An arginine set among the alanines of a helix near the C terminus was the most distinctive residue of this site on 3-methyl-2-oxobutanoate hydroxymethyltransferase from Neisseria meningitidis serogroup A / serotype 4A. The binder was a nanobody of 116 residues. Every structure and outcome described here came from computation, and no binding was measured.

Target sequence: MITVNTLQKMKAAGEKIAMLTAYESSFAALMDDAGVDVLLVGDSLGMAVQGRQSTLPVSLRDMCYHTECVARGAKNAMIVSDLPFGAYQQSKEQAFAAAAELMAAGAHMVKLEGGVWMAETTEFLQMRGIPVCAHIGLTPQSVFAFGGYKVQGRGGKAQALLNDAKAHDDAGAAVVLMECVPAELAKKVTESVSCPTIGIGAGVDCDGQVLVMHDMLGIFPGKTAKFVKNFMQGQSSIQAAVRAYVAEVKAKTFPAAEHIFAD

Starting nanobody: QVQLQESGGGLVQPGGSLRLSCAASGDTFSIRRVGWYRQSPGKQRELVATITSKDNADHVYSVKGRFTISRENAKNAWYLQMNSLKPEDTGVYYCHAIARGSGSSWGQGTQVTVSS

Predicted structure:
């Protein structure tokens, strides 16, 4: 069973964490058997499963349903579930109520989005026995405030991202996740925090990697991001593609230069 | 900690065969997965084949039917049998092991050259 302690040991030993999104029991079982360390029940299901144009309409009920499905399929992998938009941003007490429902549905950790302004909520949940993955950088629940999906932390904004990571680490976050962050900045963040870091579009020097299942299997019908590699290419089965993902994350051959952002 | 040593590379004519070996020492019983990678001239290191401790063997399409990954538990060794070699197979071949609790390890590599 992969635990928060297991992830900390993996960072210390230099073993990269392999993480993928999962939304139902059969893929959860497949990924668990293939050696994926962490399954993310992501609010990305709004786009990848429900066909919506953003993650904003995903409800807590949806997240609990999919968390239960994943929990039935996974035996060893850690389950991280997204707190959905509107279920936690208002107050730390709101966040706790929503997080408790996800934990009861089978999550071992919850993921929230936001920088320094969410650190108090991270601390509140951690102190009450709910492990937190703090998602910084590009935060999809804030897409309309950003004006789109843009690389985060370039130029003068690099220090703010470092401060965000440090605030969550100081608050006791179990994991810091960085999305669409220049690879050099993500390396600096990883070296400056005690908790494991997981990247998506953040370069090879994070302590682990995450991708959306539908992207890495080449089945998402929309545009895919620069940081996506289609692991079905060159493989004869879905099982082989997932095993290749695990192997390449841990060997540091993914992400490659074409999958990263420069400062 | 796991240490890996590759051997078996060399110069071979097109159509020939080689058997690469990867010998492991240290905390070898924790090894969950071994992969063979190759680095062709001017390219990045790419996955060729993997095998798990449950004997799930996967090969990329470009070598399927020609290469076979295997392991020998008694010797803590993994092999890549390479048949029907082509000039495109030229490169440095590395083994990589994933061991829970000990992290991951690379070997030093062994050169394979396919030319007439």

Residues were numbered sequentially along each chain, without an antibody numbering scheme. In the starting model, the nanobody's framework lay against the target helix running from Ala240 to Ala251. CDR2 met the target's Arg243 and Asp33, and CDR3 reached toward its Glu15 and Lys250. Each mutant was built on, and compared with, the best design so far, called the template.

The first mutant changed arginine 100 to proline in CDR3. The arginine had formed salt bridges with the target's Glu15 and Asp37, while lying close to the like charge of Lys250. The edit was predicted to be helpful, and the mutant became the template. Pro100 only grazed Glu15, and the binder's Ser104 lost its hydrogen bond to the backbone of Lys250. Relief of charge repulsion or a stiffer loop may have offset these losses, although the contacts did not establish either explanation.

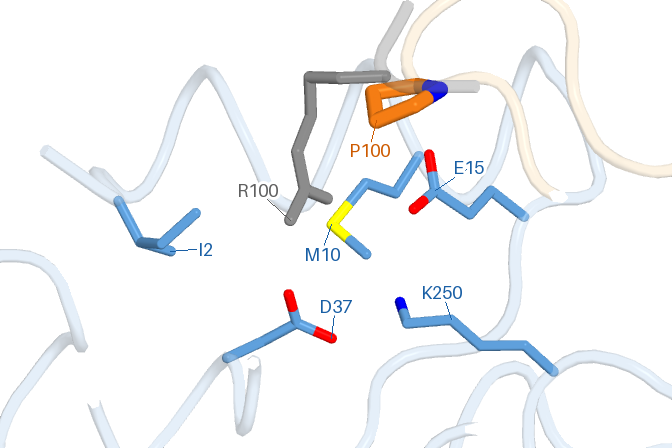
Arginine 100 to proline near the target's Ile2, Met10, Glu15, Asp37 and Lys250, with the old side chain in gray, the new one in orange and target residues in blue. These views use one predicted model apiece and draw its polar contacts as dashes; a bond that most other predictions lack is treated as absent in the text.

In CDR2, the edit of asparagine 56 to aspartate altered a residue that rested against the target's Arg243. It was predicted to be helpful and was carried forward. Asp56 kept that contact and added a salt bridge to the arginine. A carboxylate of nearly the same shape as the amide probably gained more from this pairing than it lost by sitting near the target's acidic Asp33.

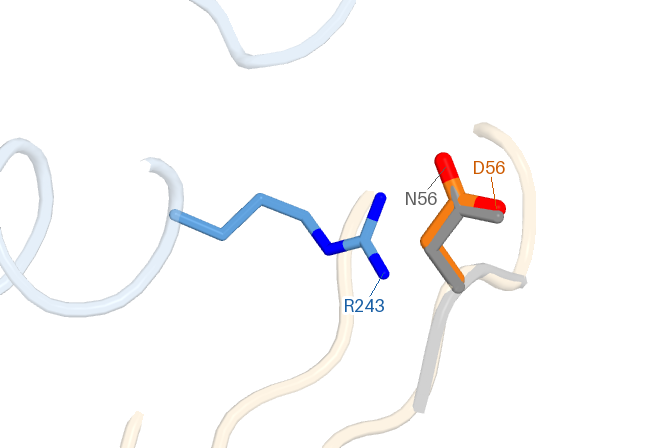
Asparagine 56 to aspartate, shown with the target's Arg243.

The next mutant changed serine 102 to glutamine, at a CDR3 position that just brushed the target's Ala13. This was predicted to be harmless but no improvement, so the template stayed. Gln102 had the same faint contact, suggesting that the longer polar side chain found no partner.

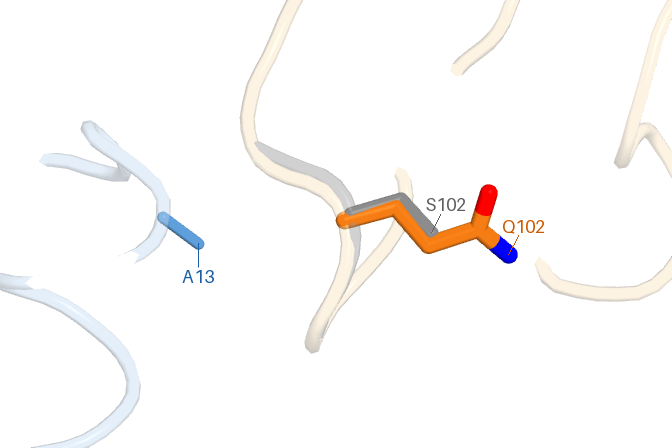
Serine 102 to glutamine beside the target's Ala13.

The edit of glycine 101 to phenylalanine placed a ring where the binder had made only marginal contact with the target's Ala13 and Glu15. It was predicted to be very harmful and was dropped. The mutant could not be placed reliably on the target, so there were no new contacts to interpret. The loop as it then stood may have been unable to accommodate the ring.

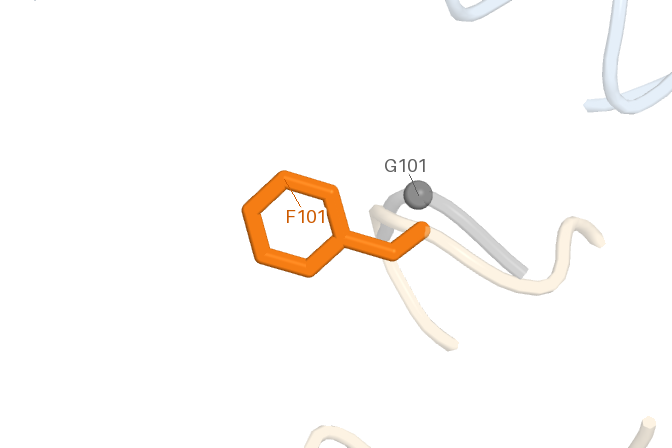
Glycine 101 to phenylalanine, with the mutant laid onto the template's pose and no target residue near enough to be drawn.

Another mutant changed lysine 54 to arginine in CDR2, where the lysine formed a salt bridge with the target's Asp33. Although it conserved the charge, the edit was predicted to be strongly harmful, and the lysine was kept. No dependable binding mode emerged. The broader guanidinium group may have fitted poorly where the compact amine had met the aspartate.

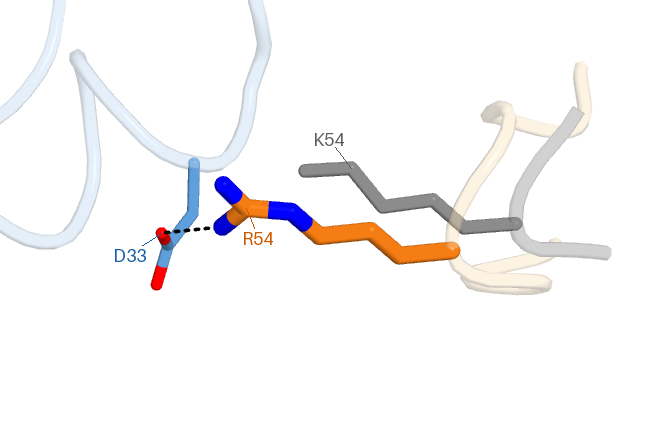
Lysine 54 to arginine, shown with the target's Asp33.

The edit of proline 100 to arginine restored the starting residue at a position now barely in reach of the target's Glu15. The reversal was predicted to be harmless, with no clear gain, and proline remained. This time Arg100 only skimmed Glu15 and did not recover its salt bridges. The earlier advantage of proline therefore seemed to depend on context, as the template had since acquired Asp56, and neither residue looked essential.

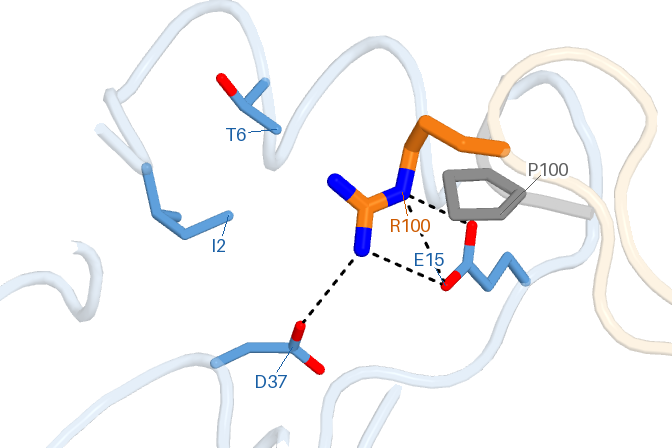
Proline 100 to arginine near the target's Ile2, Thr6, Glu15 and Asp37.

Further along CDR3, serine 104 to tyrosine replaced a small residue that lightly touched the target's Lys250. The prediction was that this would be very harmful, and the template was unchanged. The model gave no trustworthy arrangement of the complex. A large aromatic ring may have crowded the space between the loop and the target.

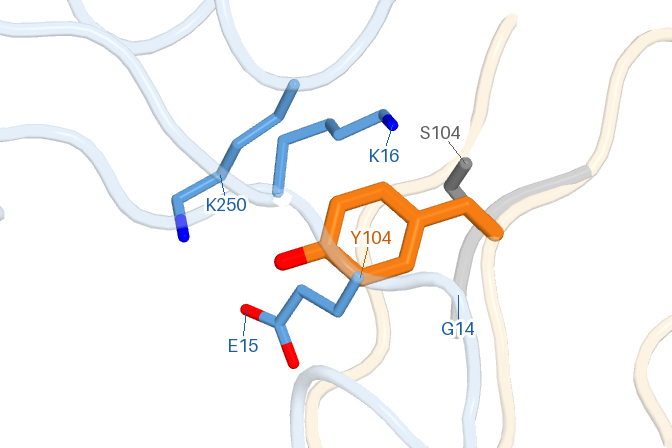
Serine 104 to tyrosine, laid onto the template's pose, with the target's Gly14, Glu15, Lys16 and Lys250.

The edit of alanine 99 to tyrosine concerned a CDR3 residue in faint contact with the target's Glu15. It was predicted to be severely harmful and was discarded. The position of the nanobody became uncertain. Since the alanine had contributed little directly, the bulky replacement may have disturbed the shape of the loop.

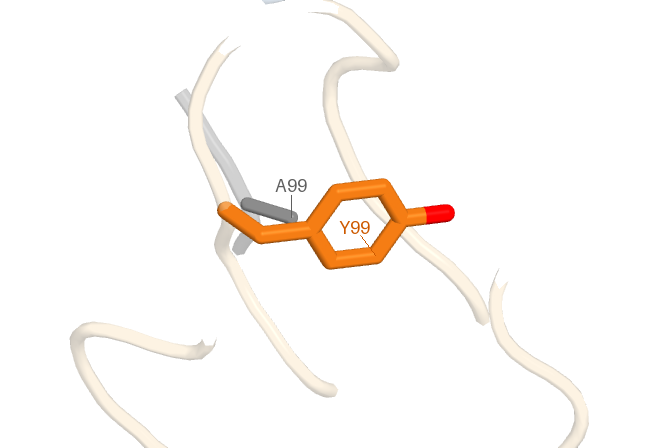
Alanine 99 to tyrosine, with no target residue close enough to be drawn.

One mutant combined threonine 50 to alanine, histidine 59 to tyrosine and serine 102 to asparagine. All the old residues had been peripheral, with Thr50 near the target's Ala247, His59 near Gly234 and Gln235, and Ser102 near Ala13. Together the edits were predicted to be very harmful, and none was kept. No reliable complex was obtained, and the loss could not be assigned to any single edit.

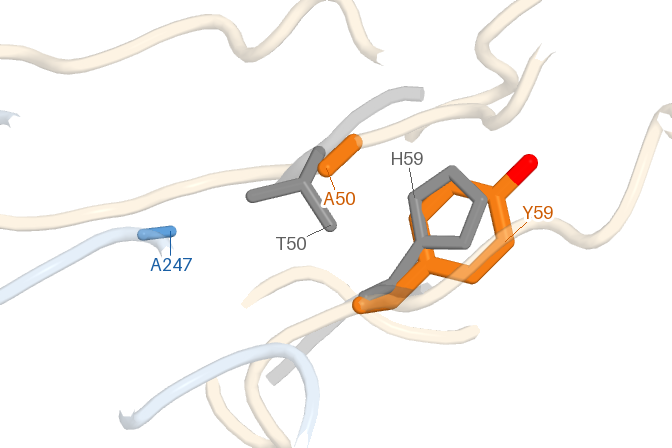
Histidine 59 to tyrosine and threonine 50 to alanine, shown with the target's Ala247.

Another combined aspartate 56 to serine, serine 102 to alanine and glycine 103 to glutamate. Asp56 had paired with the target's Arg243, Ser102 had brushed Ala13, and Gly103 had lain just within reach of Ala13 and Glu15. This set was predicted to be strongly harmful, leaving the template as it was. The mutant had no well-defined placement. Less contact with Arg243 and a new acid near Glu15 were both plausible causes, but they could not be separated.

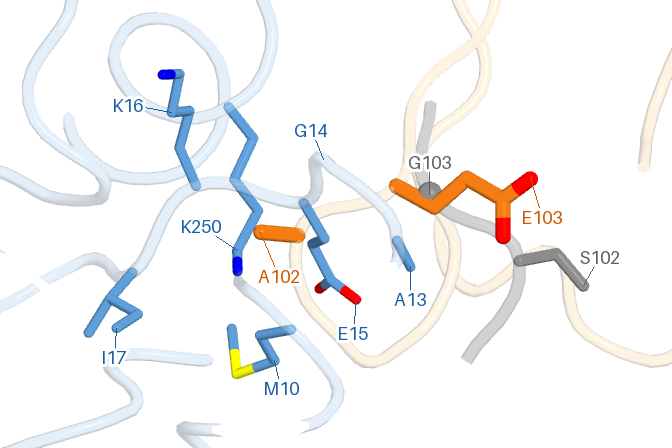
Glycine 103 to glutamate and serine 102 to alanine, laid onto the template's pose, with the target's Met10, Ala13 to Ile17, and Lys250.

The edit of aspartate 56 to lysine reversed the charge of a residue that bridged to the target's Arg243 and lay near its Asp33. It was predicted to be very harmful and was not adopted. Lys56 still leaned on Arg243, but the salt bridge was gone. Bringing a positive side chain against the arginine had probably turned attraction into repulsion.

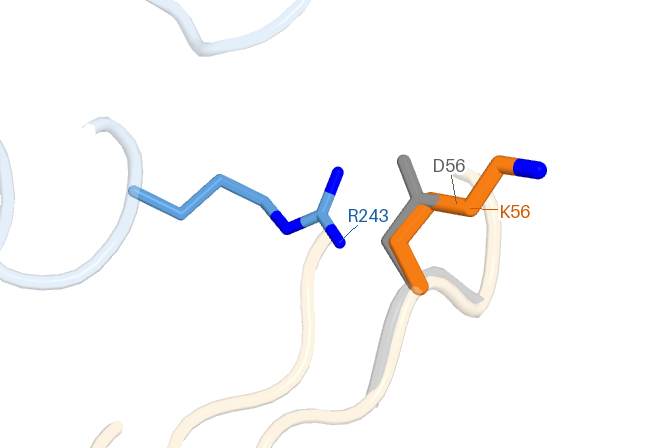
Aspartate 56 to lysine beside the target's Arg243.

In CDR1, arginine 33 to methionine replaced a residue that hydrogen-bonded to the backbone of the target's Ala34 and lay against Val246 and Ala247. This edit was predicted to be helpful, and the mutant became the template. Met33 settled against Arg243 and Ala247, while the binder's Gly101 gained a backbone hydrogen bond to the target's Glu15. An uncharged, flexible side chain probably suited this largely nonpolar stretch of helix and spared Arg243 a positive neighbor.

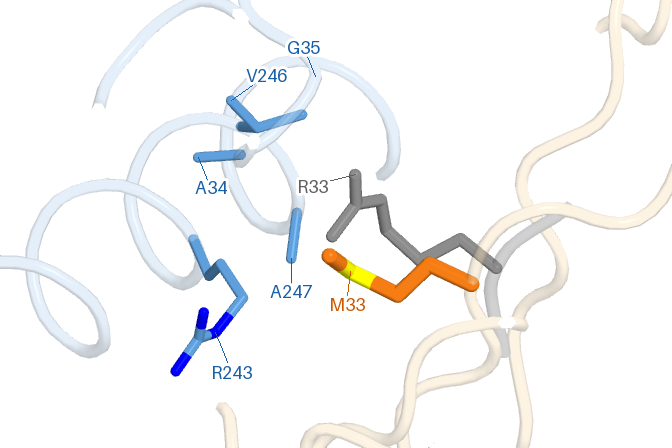
Arginine 33 to methionine among the target's Ala34, Gly35, Arg243, Val246 and Ala247.

The following mutant joined aspartate 56 to asparagine, isoleucine 98 to valine and glycine 101 to phenylalanine. Asp56 had been salt-bridged to the target's Arg243 near Asp33, Ile98 had rested on Lys250, and Gly101 had bonded through its backbone to Glu15. The combination was predicted to be helpful, and all three edits passed into the template. Phe101 kept the backbone bond and nestled against Thr6, Lys9 and Met10 on the target's N-terminal helix. Val98 still met Lys250, and Asn56 touched Arg243 without a salt bridge, while the binder's Met33 lost contact with that arginine. The newly covered surface was a plausible source of the gain, but no edit was isolated here. Because the same phenylalanine had been very harmful earlier, its fit apparently depended on Met33, Asn56, Val98 or some combination of them.

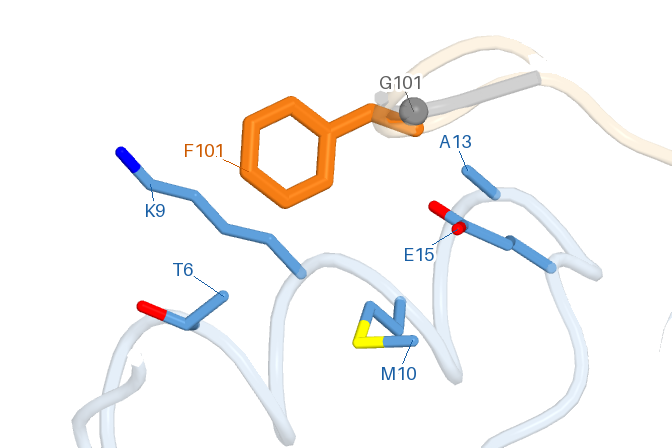
Glycine 101 to phenylalanine with the target's Thr6, Lys9, Met10, Ala13 and Glu15.

The edit of alanine 99 to valine revisited a position that only grazed the target's Glu15. It was predicted to be harmless without offering a benefit, so alanine stayed. Val99 was just as marginal at the interface. The position seemed to accept a modest increase in size, in contrast to the tyrosine tried on an earlier template.

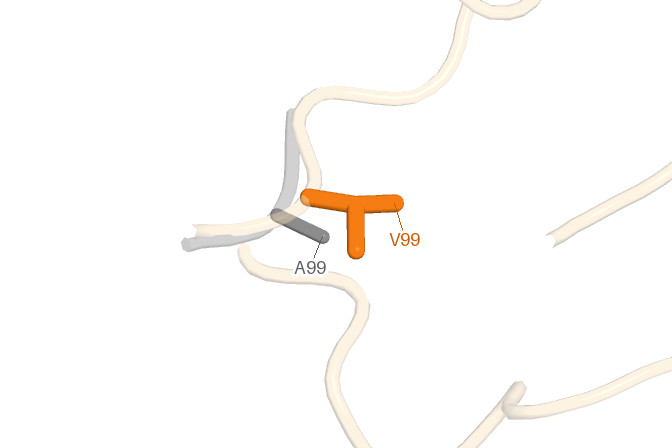
Alanine 99 to valine, with no target residue within drawing range.

In CDR2, aspartate 58 to glutamate lengthened a residue that lay on the target's Ala240 and formed a salt bridge with Arg243. This was predicted to be harmful, and aspartate was retained. Glu58 touched both residues but no longer made the bridge. The binder's Met33 regained contact with Arg243, and its Thr50 and the backbone of Asn56 formed hydrogen bonds to that arginine. However, Lys54 lost its salt bridge to the target's Asp33, and Leu47 lost contact with the target's Glu248. The extra methylene probably shifted the polar network, and the new bonds did not appear to compensate for the lost charge pairs.

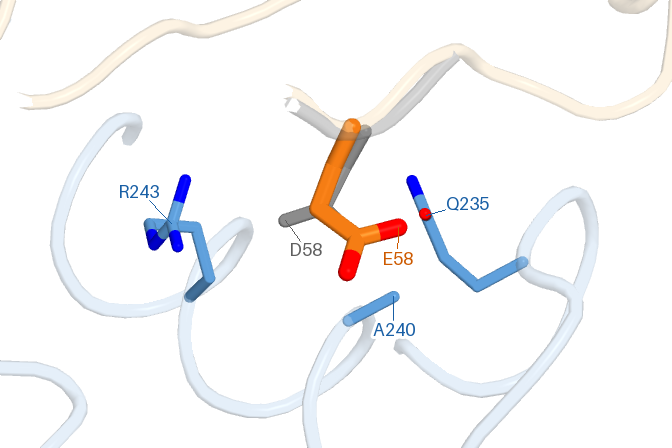
Aspartate 58 to glutamate near the target's Gln235, Ala240 and Arg243.

The edit of serine 104 to asparagine altered a residue loosely adjacent to the target's Gly14, Lys250, Ala251 and Lys252. It was predicted to be harmless, with no gain, and the template stood. Asn104 made no persistent contact with the target, which suggested that a small polar residue here added little to the interface.

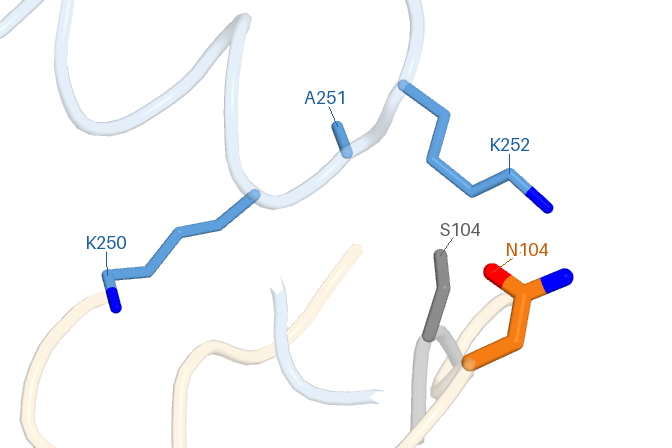
Serine 104 to asparagine beside the target's Lys250, Ala251 and Lys252.

The best design overall was the mutant that brought in Val98 and Phe101. It differed from the start by arginine 33 to methionine, isoleucine 98 to valine, arginine 100 to proline and glycine 101 to phenylalanine, with position 56 back at asparagine. It was predicted to be far better than the starting nanobody, and its interface was modelled with confidence.

Final nanobody: QVQLQESGGGLVQPGGSLRLSCAASGDTFSIRMVGWYRQSPGKQRELVATITSKDNADHVYSVKGRFTISRENAKNAWYLQMNSLKPEDTGVYYCHAVAPFSGSSWGQGTQVTVSS

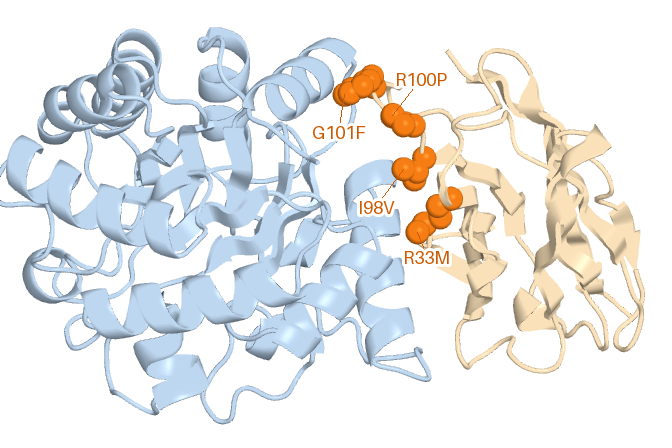
The final complex, with the target in pale blue, the binder in pale orange and the side chains that differ from the start as orange spheres.

Taken together, the predictions favored a binder that covered the target's alanine-rich helix with mostly nonpolar and aromatic side chains. Met33 lay on Ala247, Leu47 on Ala244 and Glu248, Tyr37 and Trp106 on Ala251 and Thr253, and His96 and Val98 on Lys250. Hydrogen bonds ran from the binder's Tyr37, Gln44, Tyr61 and Lys64 to the target's Ala247, Glu258, Gly234 and Ser236, respectively, although these framework positions were never varied. Charge pairs appeared to need the right geometry, with aspartate at binder position 58 for the target's Arg243 and lysine at 54 for its Asp33. Position 56 suited aspartate or asparagine.

In CDR3, the favored design made backbone hydrogen bonds from position 101 to the target's Glu15 and from Gly103 to its Ala13. It also set a phenylalanine at 101 against Thr6, Lys9 and Met10, but only in a suitable sequence background. The predictions argued against positive side chains at binder positions 33 and 56, near the target's Arg243, against arginine at 54 or glutamate at 58, and against tyrosine at 99 or 104.